Student: The target is a DUF2750 domain-containing protein from Gammaproteobacteria: MSKLTSDIQANLELFVAETQQSKLVWGMRNEEGWLSCDSTEFENSEVMPFWSSKEDAQTHNVEEWSDFEVLEIPLDIFVEDWLLTLAEDGVLVGTNWNSQLEGKELEPSDLAKMYLD

The starting nanobody, numbered sequentially along its chain, is: QVQLVESGGGLVQAGGSLRLSCAASRRLFFFSSMAWFRQAPGKEREFVAKIGSYPDTITYGDSVKGRFTISRDKGKNTVYLQMDSLKPEDTAVYYCAAYFPVVSGGRHVSKDYWGQGTQVTVSS

Here is the predicted structure of the unmutated complex.
Amino acid sequence: MSKLTSDIQANLELFVAETQQSKLVWGMRNEEGWLSCDSTEFENSEVMPFWSSKEDAQTHNVEEWSDFEVLEIPLDIFVEDWLLTLAEDGVLVGTNWNSQLEGKELEPSDLAKMYLD
Amino acid sequence: QVQLVESGGGLVQAGGSLRLSCAASRRLFFFSSMAWFRQAPGKEREFVAKIGSYPDTITYGDSVKGRFTISRDKGKNTVYLQMDSLKPEDTAVYYCAAYFPVVSGGRHVSKDYWGQGTQVTVSS
Repeated sequence: MSKLTSDIQANLELFVAETQQSKLVWGMRNEEGWLSCDSTEFENSEVMPFWSSKEDAQTHNVEEWSDFEVLEIPLDIFVEDWLLTLAEDGVLVGTNWNSQLEGKELEPSDLAKMYLD
Repeated sequence: QVQLVESGGGLVQAGGSLRLSCAASRRLFFFSSMAWFRQAPGKEREFVAKIGSYPDTITYGDSVKGRFTISRDKGKNTVYLQMDSLKPEDTAVYYCAAYFPVVSGGRHVSKDYWGQGTQVTVSS
């Protein structure tokens, strides 16, 4: 059963805690590459979603997302390379979106800072 | 704006070797599938090789399998195409391409990027 709820801030805090413990981040990929979406909070903005557990990511593997697979990313690669790259391209990061696809959309630098304390 | 730059093309004799490079922006290098296509004069564009985004998965076109090798250099954000045992029929403009999926407006679409191309000429 998913640990994610309607408490979006708690889901973000869970993302950081679980990824620090497991050293893994989970995203969605197909043959063309890693999934991105339109932002629901900011017009003309792109978001790449990620999850702190495989199970929570897999709840979204349906409908228009059904041709994607859920794959692990080492945390050090995610923080050191991926967040930097997304920040340079102005792409937001989605963290632990719940089953209703509700969740935080963060600047990558803001997420990276949460791993520094 | 242009985010893919090919280099390494030139003139080479049949049986020779050449290595093409495709320098990419970090976003395309890290998150996209990257591929090589080629187009000879008067011919349709032909798939040559593809390397997937992390983890790498590799596919070759039938006409180059066993002779060409695609690879990534993470330190330089560059994809290479090593071409060995070259034949006159390999003569073409070679293009680097990158793709990634977007879900927009409830639809899955593909976004693609292309370089300007580099000429490879194999003399007999």

Tutor: All structures and binding changes here come from computational predictions, not measurements.

Student: Could arginine in place of Pro101 cost the binder some of its grip?

Tutor: Yes, the predicted grip loosens, so proline stays. In the binder's CDR3 loop, Pro101 nestles against target Asn30, Glu32, Gly33, Trp34 and Phe68, and forms a backbone hydrogen bond with Ser36. Long, charged arginine probably fits poorly, though this candidate has no reliable pose to inspect.

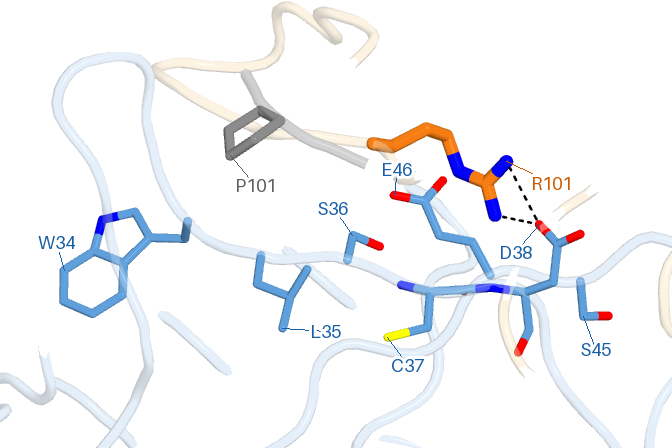
Arginine in place of Pro101 near target Trp34 and Ser36, with the old side chain gray, the new orange and target residues blue. Here and below, any dashes link polar atoms that lie close in one sampled model; the discussion ignores those that don't recur across predictions.

Student: Tell me if glutamine in place of Phe100 compromises binding.

Tutor: It doesn't; it strengthens predicted binding and is kept. The CDR3 phenylalanine only grazes target Glu32, Trp34, Ser36 and Glu46, whereas glutamine hydrogen-bonds to Trp34's backbone. This partly polar patch may suit a polar side chain better than a ring.

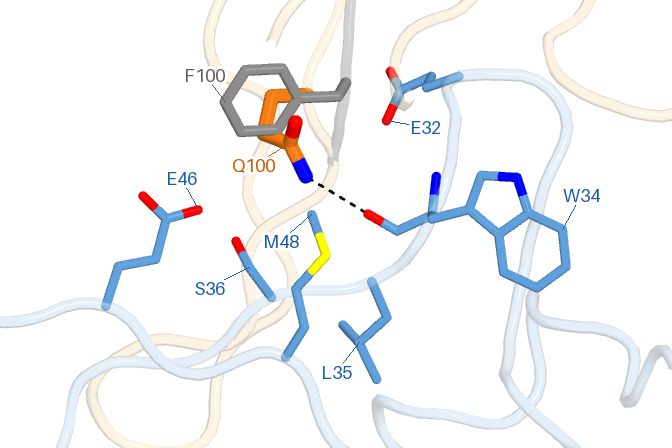
Glutamine in place of Phe100, near target Trp34 and Ser36.

Student: Would leucine in place of Pro101 help or hurt?

Tutor: It is predicted to hurt badly and is dropped. No dependable pose emerges, but hydrophobicity alone seems unable to replace proline's compact ring against target Trp34 and Phe68.

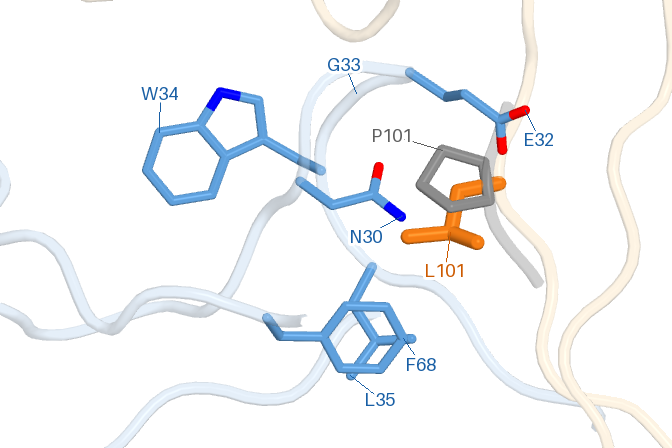
Leucine in place of Pro101, near target Trp34 and Phe68.

Student: Which is predicted to bind more tightly, the candidate with threonine in place of Gln100 or the best design so far?

Tutor: They look equivalent in the predictions, so glutamine stays. Threonine loses the bond to target Trp34's backbone and merely brushes Glu32 and Ser36. The earlier gain may therefore owe more to removing phenylalanine than to that bond.

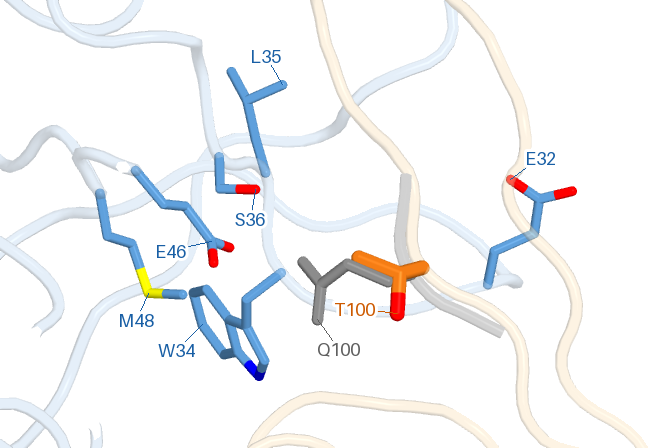
Threonine in place of Gln100, near target Glu32, Trp34 and Ser36.

Student: How does glutamine in place of Val102 fare?

Tutor: About equally, by prediction, and valine remains. This CDR3 valine hardly meets target Ser36. Glutamine reaches target Asp38 with a hydrogen bond, but binder Pro101 loses its packing against target Trp34, possibly offsetting the gain.

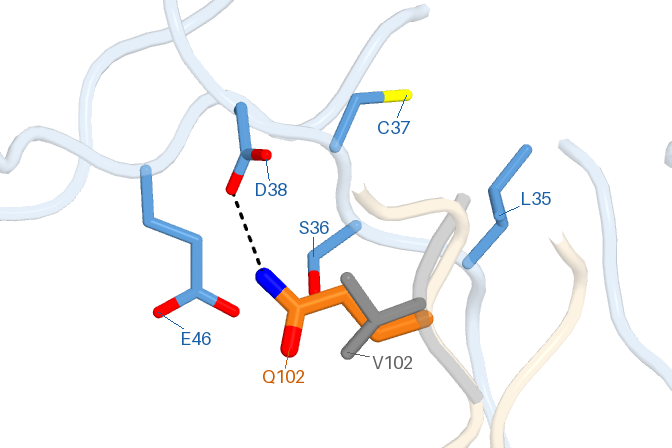
Glutamine in place of Val102, near target Ser36 and Asp38.

Student: Up, down or flat: binding with glutamine in place of Arg26, glutamate in place of Ser53 and valine in place of Pro55?

Tutor: Predicted binding is far down, and none is kept. In CDR1, Arg26 forms a salt bridge with target Glu88 and a hydrogen bond with Thr85. In CDR2, the backbones of Ser53 and Pro55 bond to target Arg29, and Ser53 also bonds to target Trp34. Making the binder more negative could repel this acidic target, but the pose is uncertain and no single replacement can be blamed.

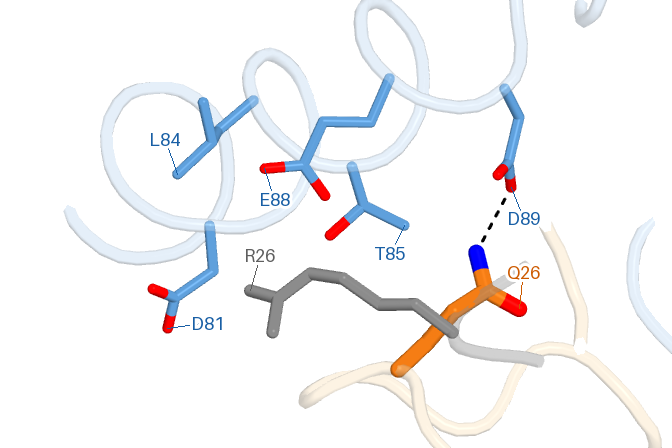
Glutamine in place of Arg26, near target Thr85 and Glu88.

Student: Could methionine in place of Arg27 loosen the grip?

Tutor: No, the modelled grip stays as before, and arginine is retained. This CDR1 position trades a salt bridge with target Glu46 for packing against Leu86 and Val91, while still touching Asp89. Hydrophobic contact apparently compensates for the lost charge pair.

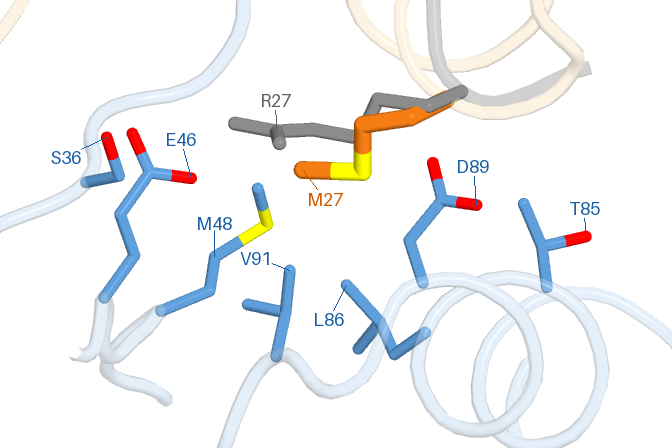
Methionine in place of Arg27, near target Glu46, Leu86 and Val91.

Student: Tell me if threonine in place of Ser110 compromises binding.

Tutor: No, predicted binding is intact but no better, so serine stays. This CDR3 serine hydrogen-bonds to target Glu32, whereas threonine rests against it, suggesting that the bond is dispensable.

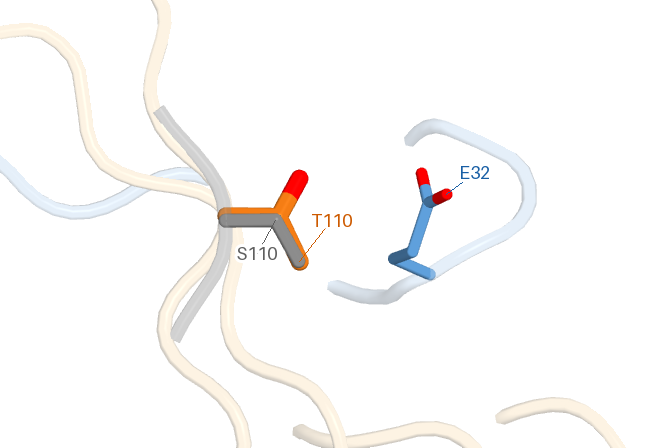
Threonine in place of Ser110, near target Glu32.

Student: Would isoleucine in place of Pro101 help or hurt?

Tutor: It hurts the computed interaction and is discarded. Isoleucine keeps contact with target Glu32, Ser36 and Phe68 but loses Asn30, Gly33 and Trp34. Binder His108 also stops packing against target Asp67 and Phe68. Proline probably supplies both a close fit and a backbone restraint that arginine, leucine and isoleucine lack.

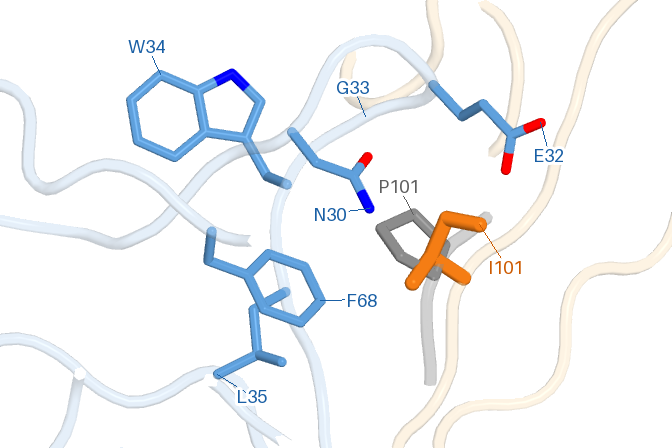
Isoleucine in place of Pro101, near target Glu32, Trp34 and Phe68.

Student: Compare histidine in place of Lys50 with the best design so far: which is expected to bind more tightly?

Tutor: Neither, as modelled, so lysine remains. Its salt bridge from CDR2 to target Glu31 dwindles to a faint contact with the shorter, mostly neutral histidine. That bridge seems to contribute little.

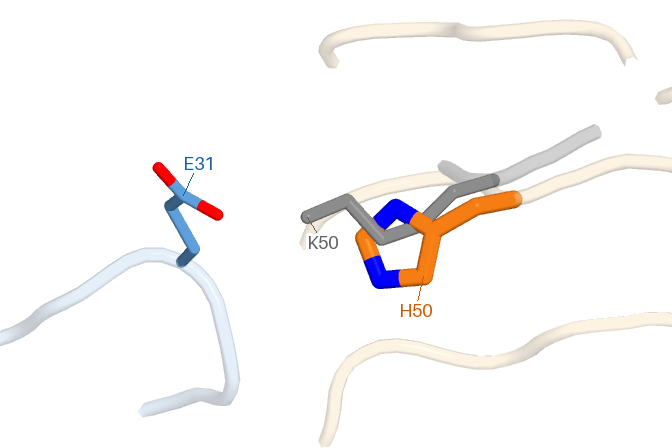
Histidine in place of Lys50, near target Glu31.

Student: How does methionine in place of Phe30 fare?

Tutor: It fares better in the predictions and is carried forward. The CDR1 phenylalanine leans on target Asp81, while methionine also reaches Trp82 and Thr85. A flexible chain may follow this helical surface better than a rigid ring. Binder Arg26 gains a salt bridge with target Asp81 too.

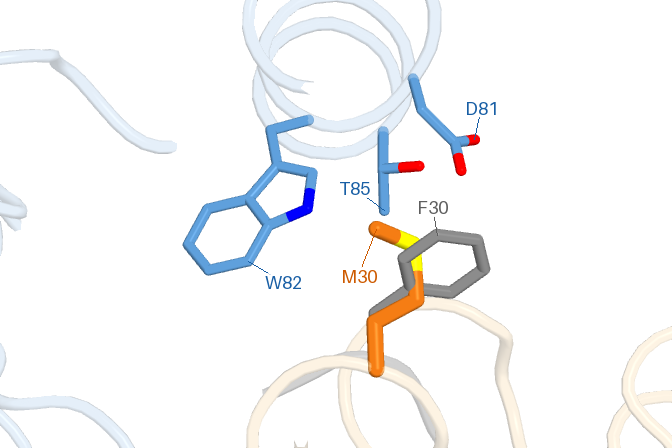
Methionine in place of Phe30, near target Asp81, Trp82 and Thr85.

Student: Is binding up, down or flat with tryptophan in place of Phe31?

Tutor: Down, by prediction, so tryptophan is dropped. Both residues at this CDR1 position pair with target Trp34's backbone and lie against Trp34, Met48, Trp82, Thr85 and Leu86. The contacts don't explain the loss, though the larger ring may crowd the site.

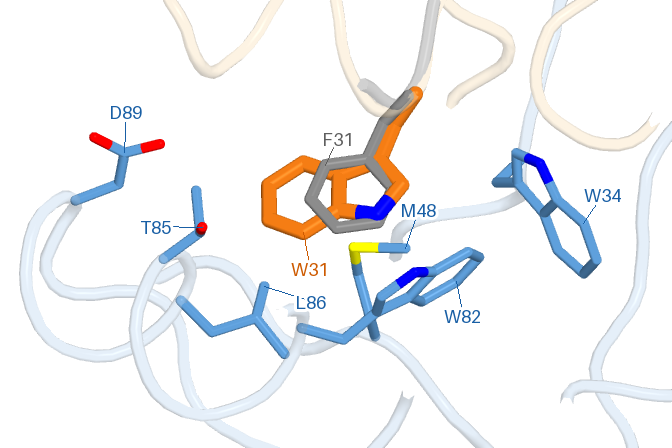
Tryptophan in place of Phe31, near target Trp34, Met48 and Trp82.

Student: Could leucine in place of Ser32 cost the binder some grip?

Tutor: Yes, the predicted grip loosens, and serine stays. Neither residue makes much contact from this CDR1 position, but with leucine the binder shifts. Its Arg26 and Arg27 lose their salt bridges to target Asp81 and Glu46, respectively. A small residue may let the loop seat properly.

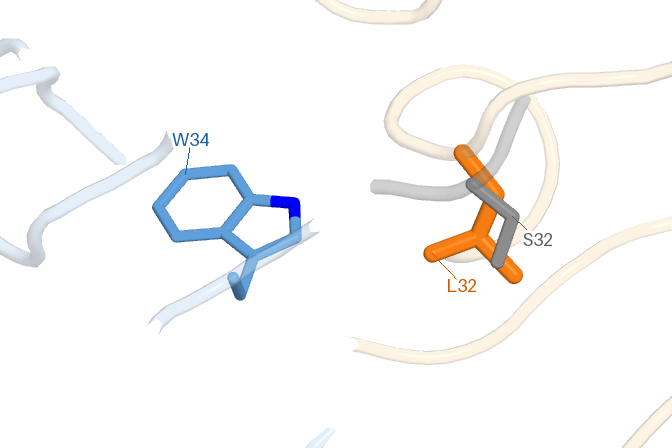
Leucine in place of Ser32 near target Trp34, with the old binder laid onto the new pose.

Student: Tell me if tyrosine in place of Val103 compromises binding.

Tutor: No, computed binding is about the same, and valine is retained. Tyrosine preserves this CDR3 position's backbone bonds to target Ser36 and Asp38 and its contact with Trp65, exchanging Leu35 for Cys37 and Glu64. Backbone pairing may matter more here than side-chain size.

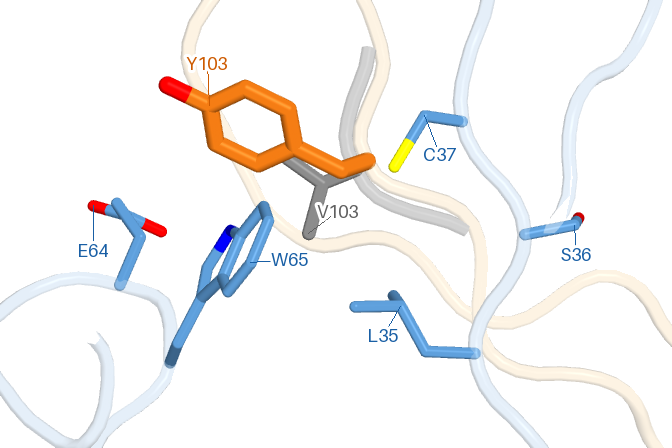
Tyrosine in place of Val103, near target Ser36, Glu64 and Trp65.

Student: Would valine in place of Phe31, isoleucine in place of Ser104 and glycine in place of Arg107 together help or hurt?

Tutor: They are predicted to help, and all are kept. Binder Val31 still pairs with target Trp34's backbone and touches Trp34 and Met48, but gives up Trp82, Thr85 and Leu86. In CDR3, Ile104 loses serine's bond to target Asp38 and finds no stable partner. Gly107 bonds through its backbone to target Glu64, which arginine only skimmed. Glycine's flexibility might help the loop settle, but no replacement can be credited separately.

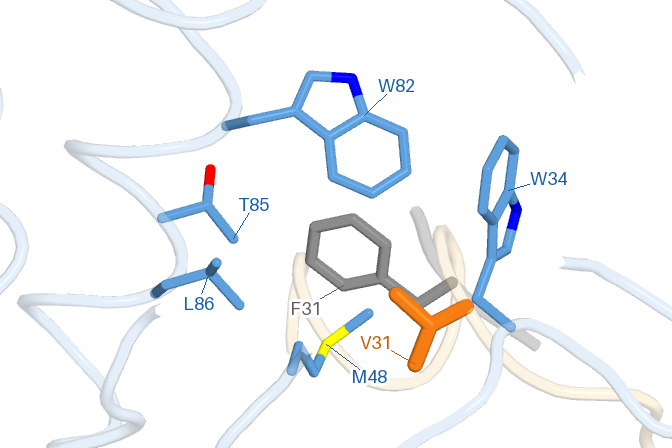
Valine in place of Phe31, near target Trp34 and Met48.

Student: Which is predicted to bind more tightly, the best design so far or a candidate with glutamine in place of Tyr54, arginine in place of Val102 and tyrosine in place of Val103?

Tutor: The best design so far, by a wide predicted margin, and it stands. Its CDR2 Tyr54 lies against target Arg29 and Glu69, its Val102 makes little contact, and its Val103 meets target Leu35, Cys37 and Trp65. The candidate cannot be placed reliably. Lost aromatic packing or a crowded CDR3 could be responsible, although Tyr103 alone was tolerated in an earlier design.

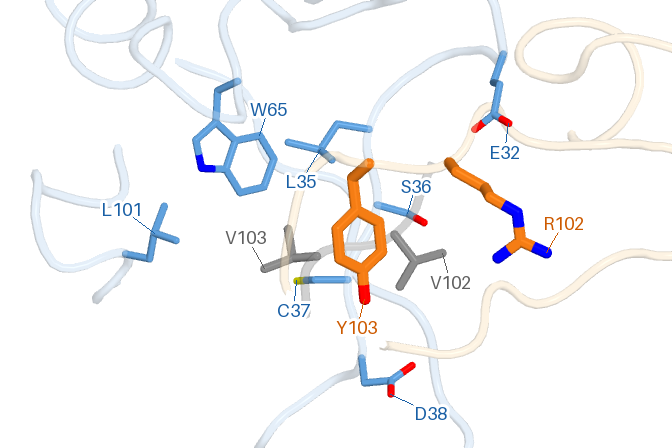
Tyrosine in place of Val103 and arginine in place of Val102 near target Leu35, Ser36 and Trp65, with the candidate laid onto the earlier design's pose.

Student: Which design is best overall?

Tutor: The one carrying Met30, Val31, Gln100, Ile104 and Gly107. It is predicted to bind far better than the start, with moderate confidence in its interface: QVQLVESGGGLVQAGGSLRLSCAASRRLFMVSSMAWFRQAPGKEREFVAKIGSYPDTITYGDSVKGRFTISRDKGKNTVYLQMDSLKPEDTAVYYCAAYQPVVIGGGHVSKDYWGQGTQVTVSS

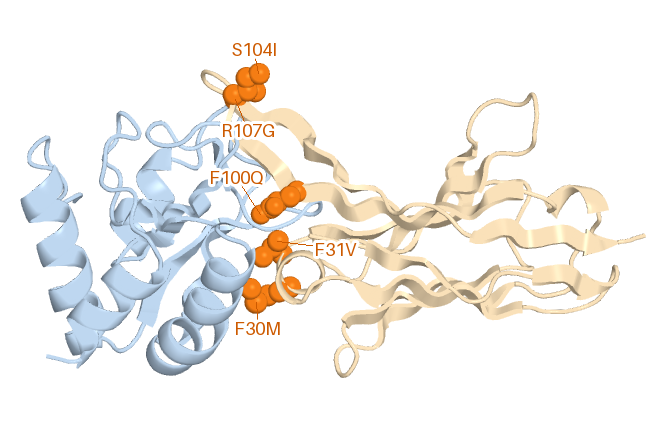
The whole final complex, with the target pale blue, the binder pale orange and side chains that differ from the start as orange spheres.

Student: What does this target want from a binder?

Tutor: The predictions favor backbone pairing, from binder position 31 to target Trp34 and from positions 101 and 103 to target Ser36. In CDR3, they favor proline at 101 and glutamine or threonine over phenylalanine at 100. In CDR1, they favor flexible methionine at 30 against target Trp82 and Thr85, with arginines at 26 and 27 facing acidic residues, though methionine also serves at 27. Binder Val31, Ile104 and Gly107 are supported only as a set.

They argue against replacing Pro101, putting tryptophan at 31 or adding bulk at 32. More tentatively, they discourage combinations that make the binder more negative, or that remove Tyr54 while enlarging positions 102 and 103.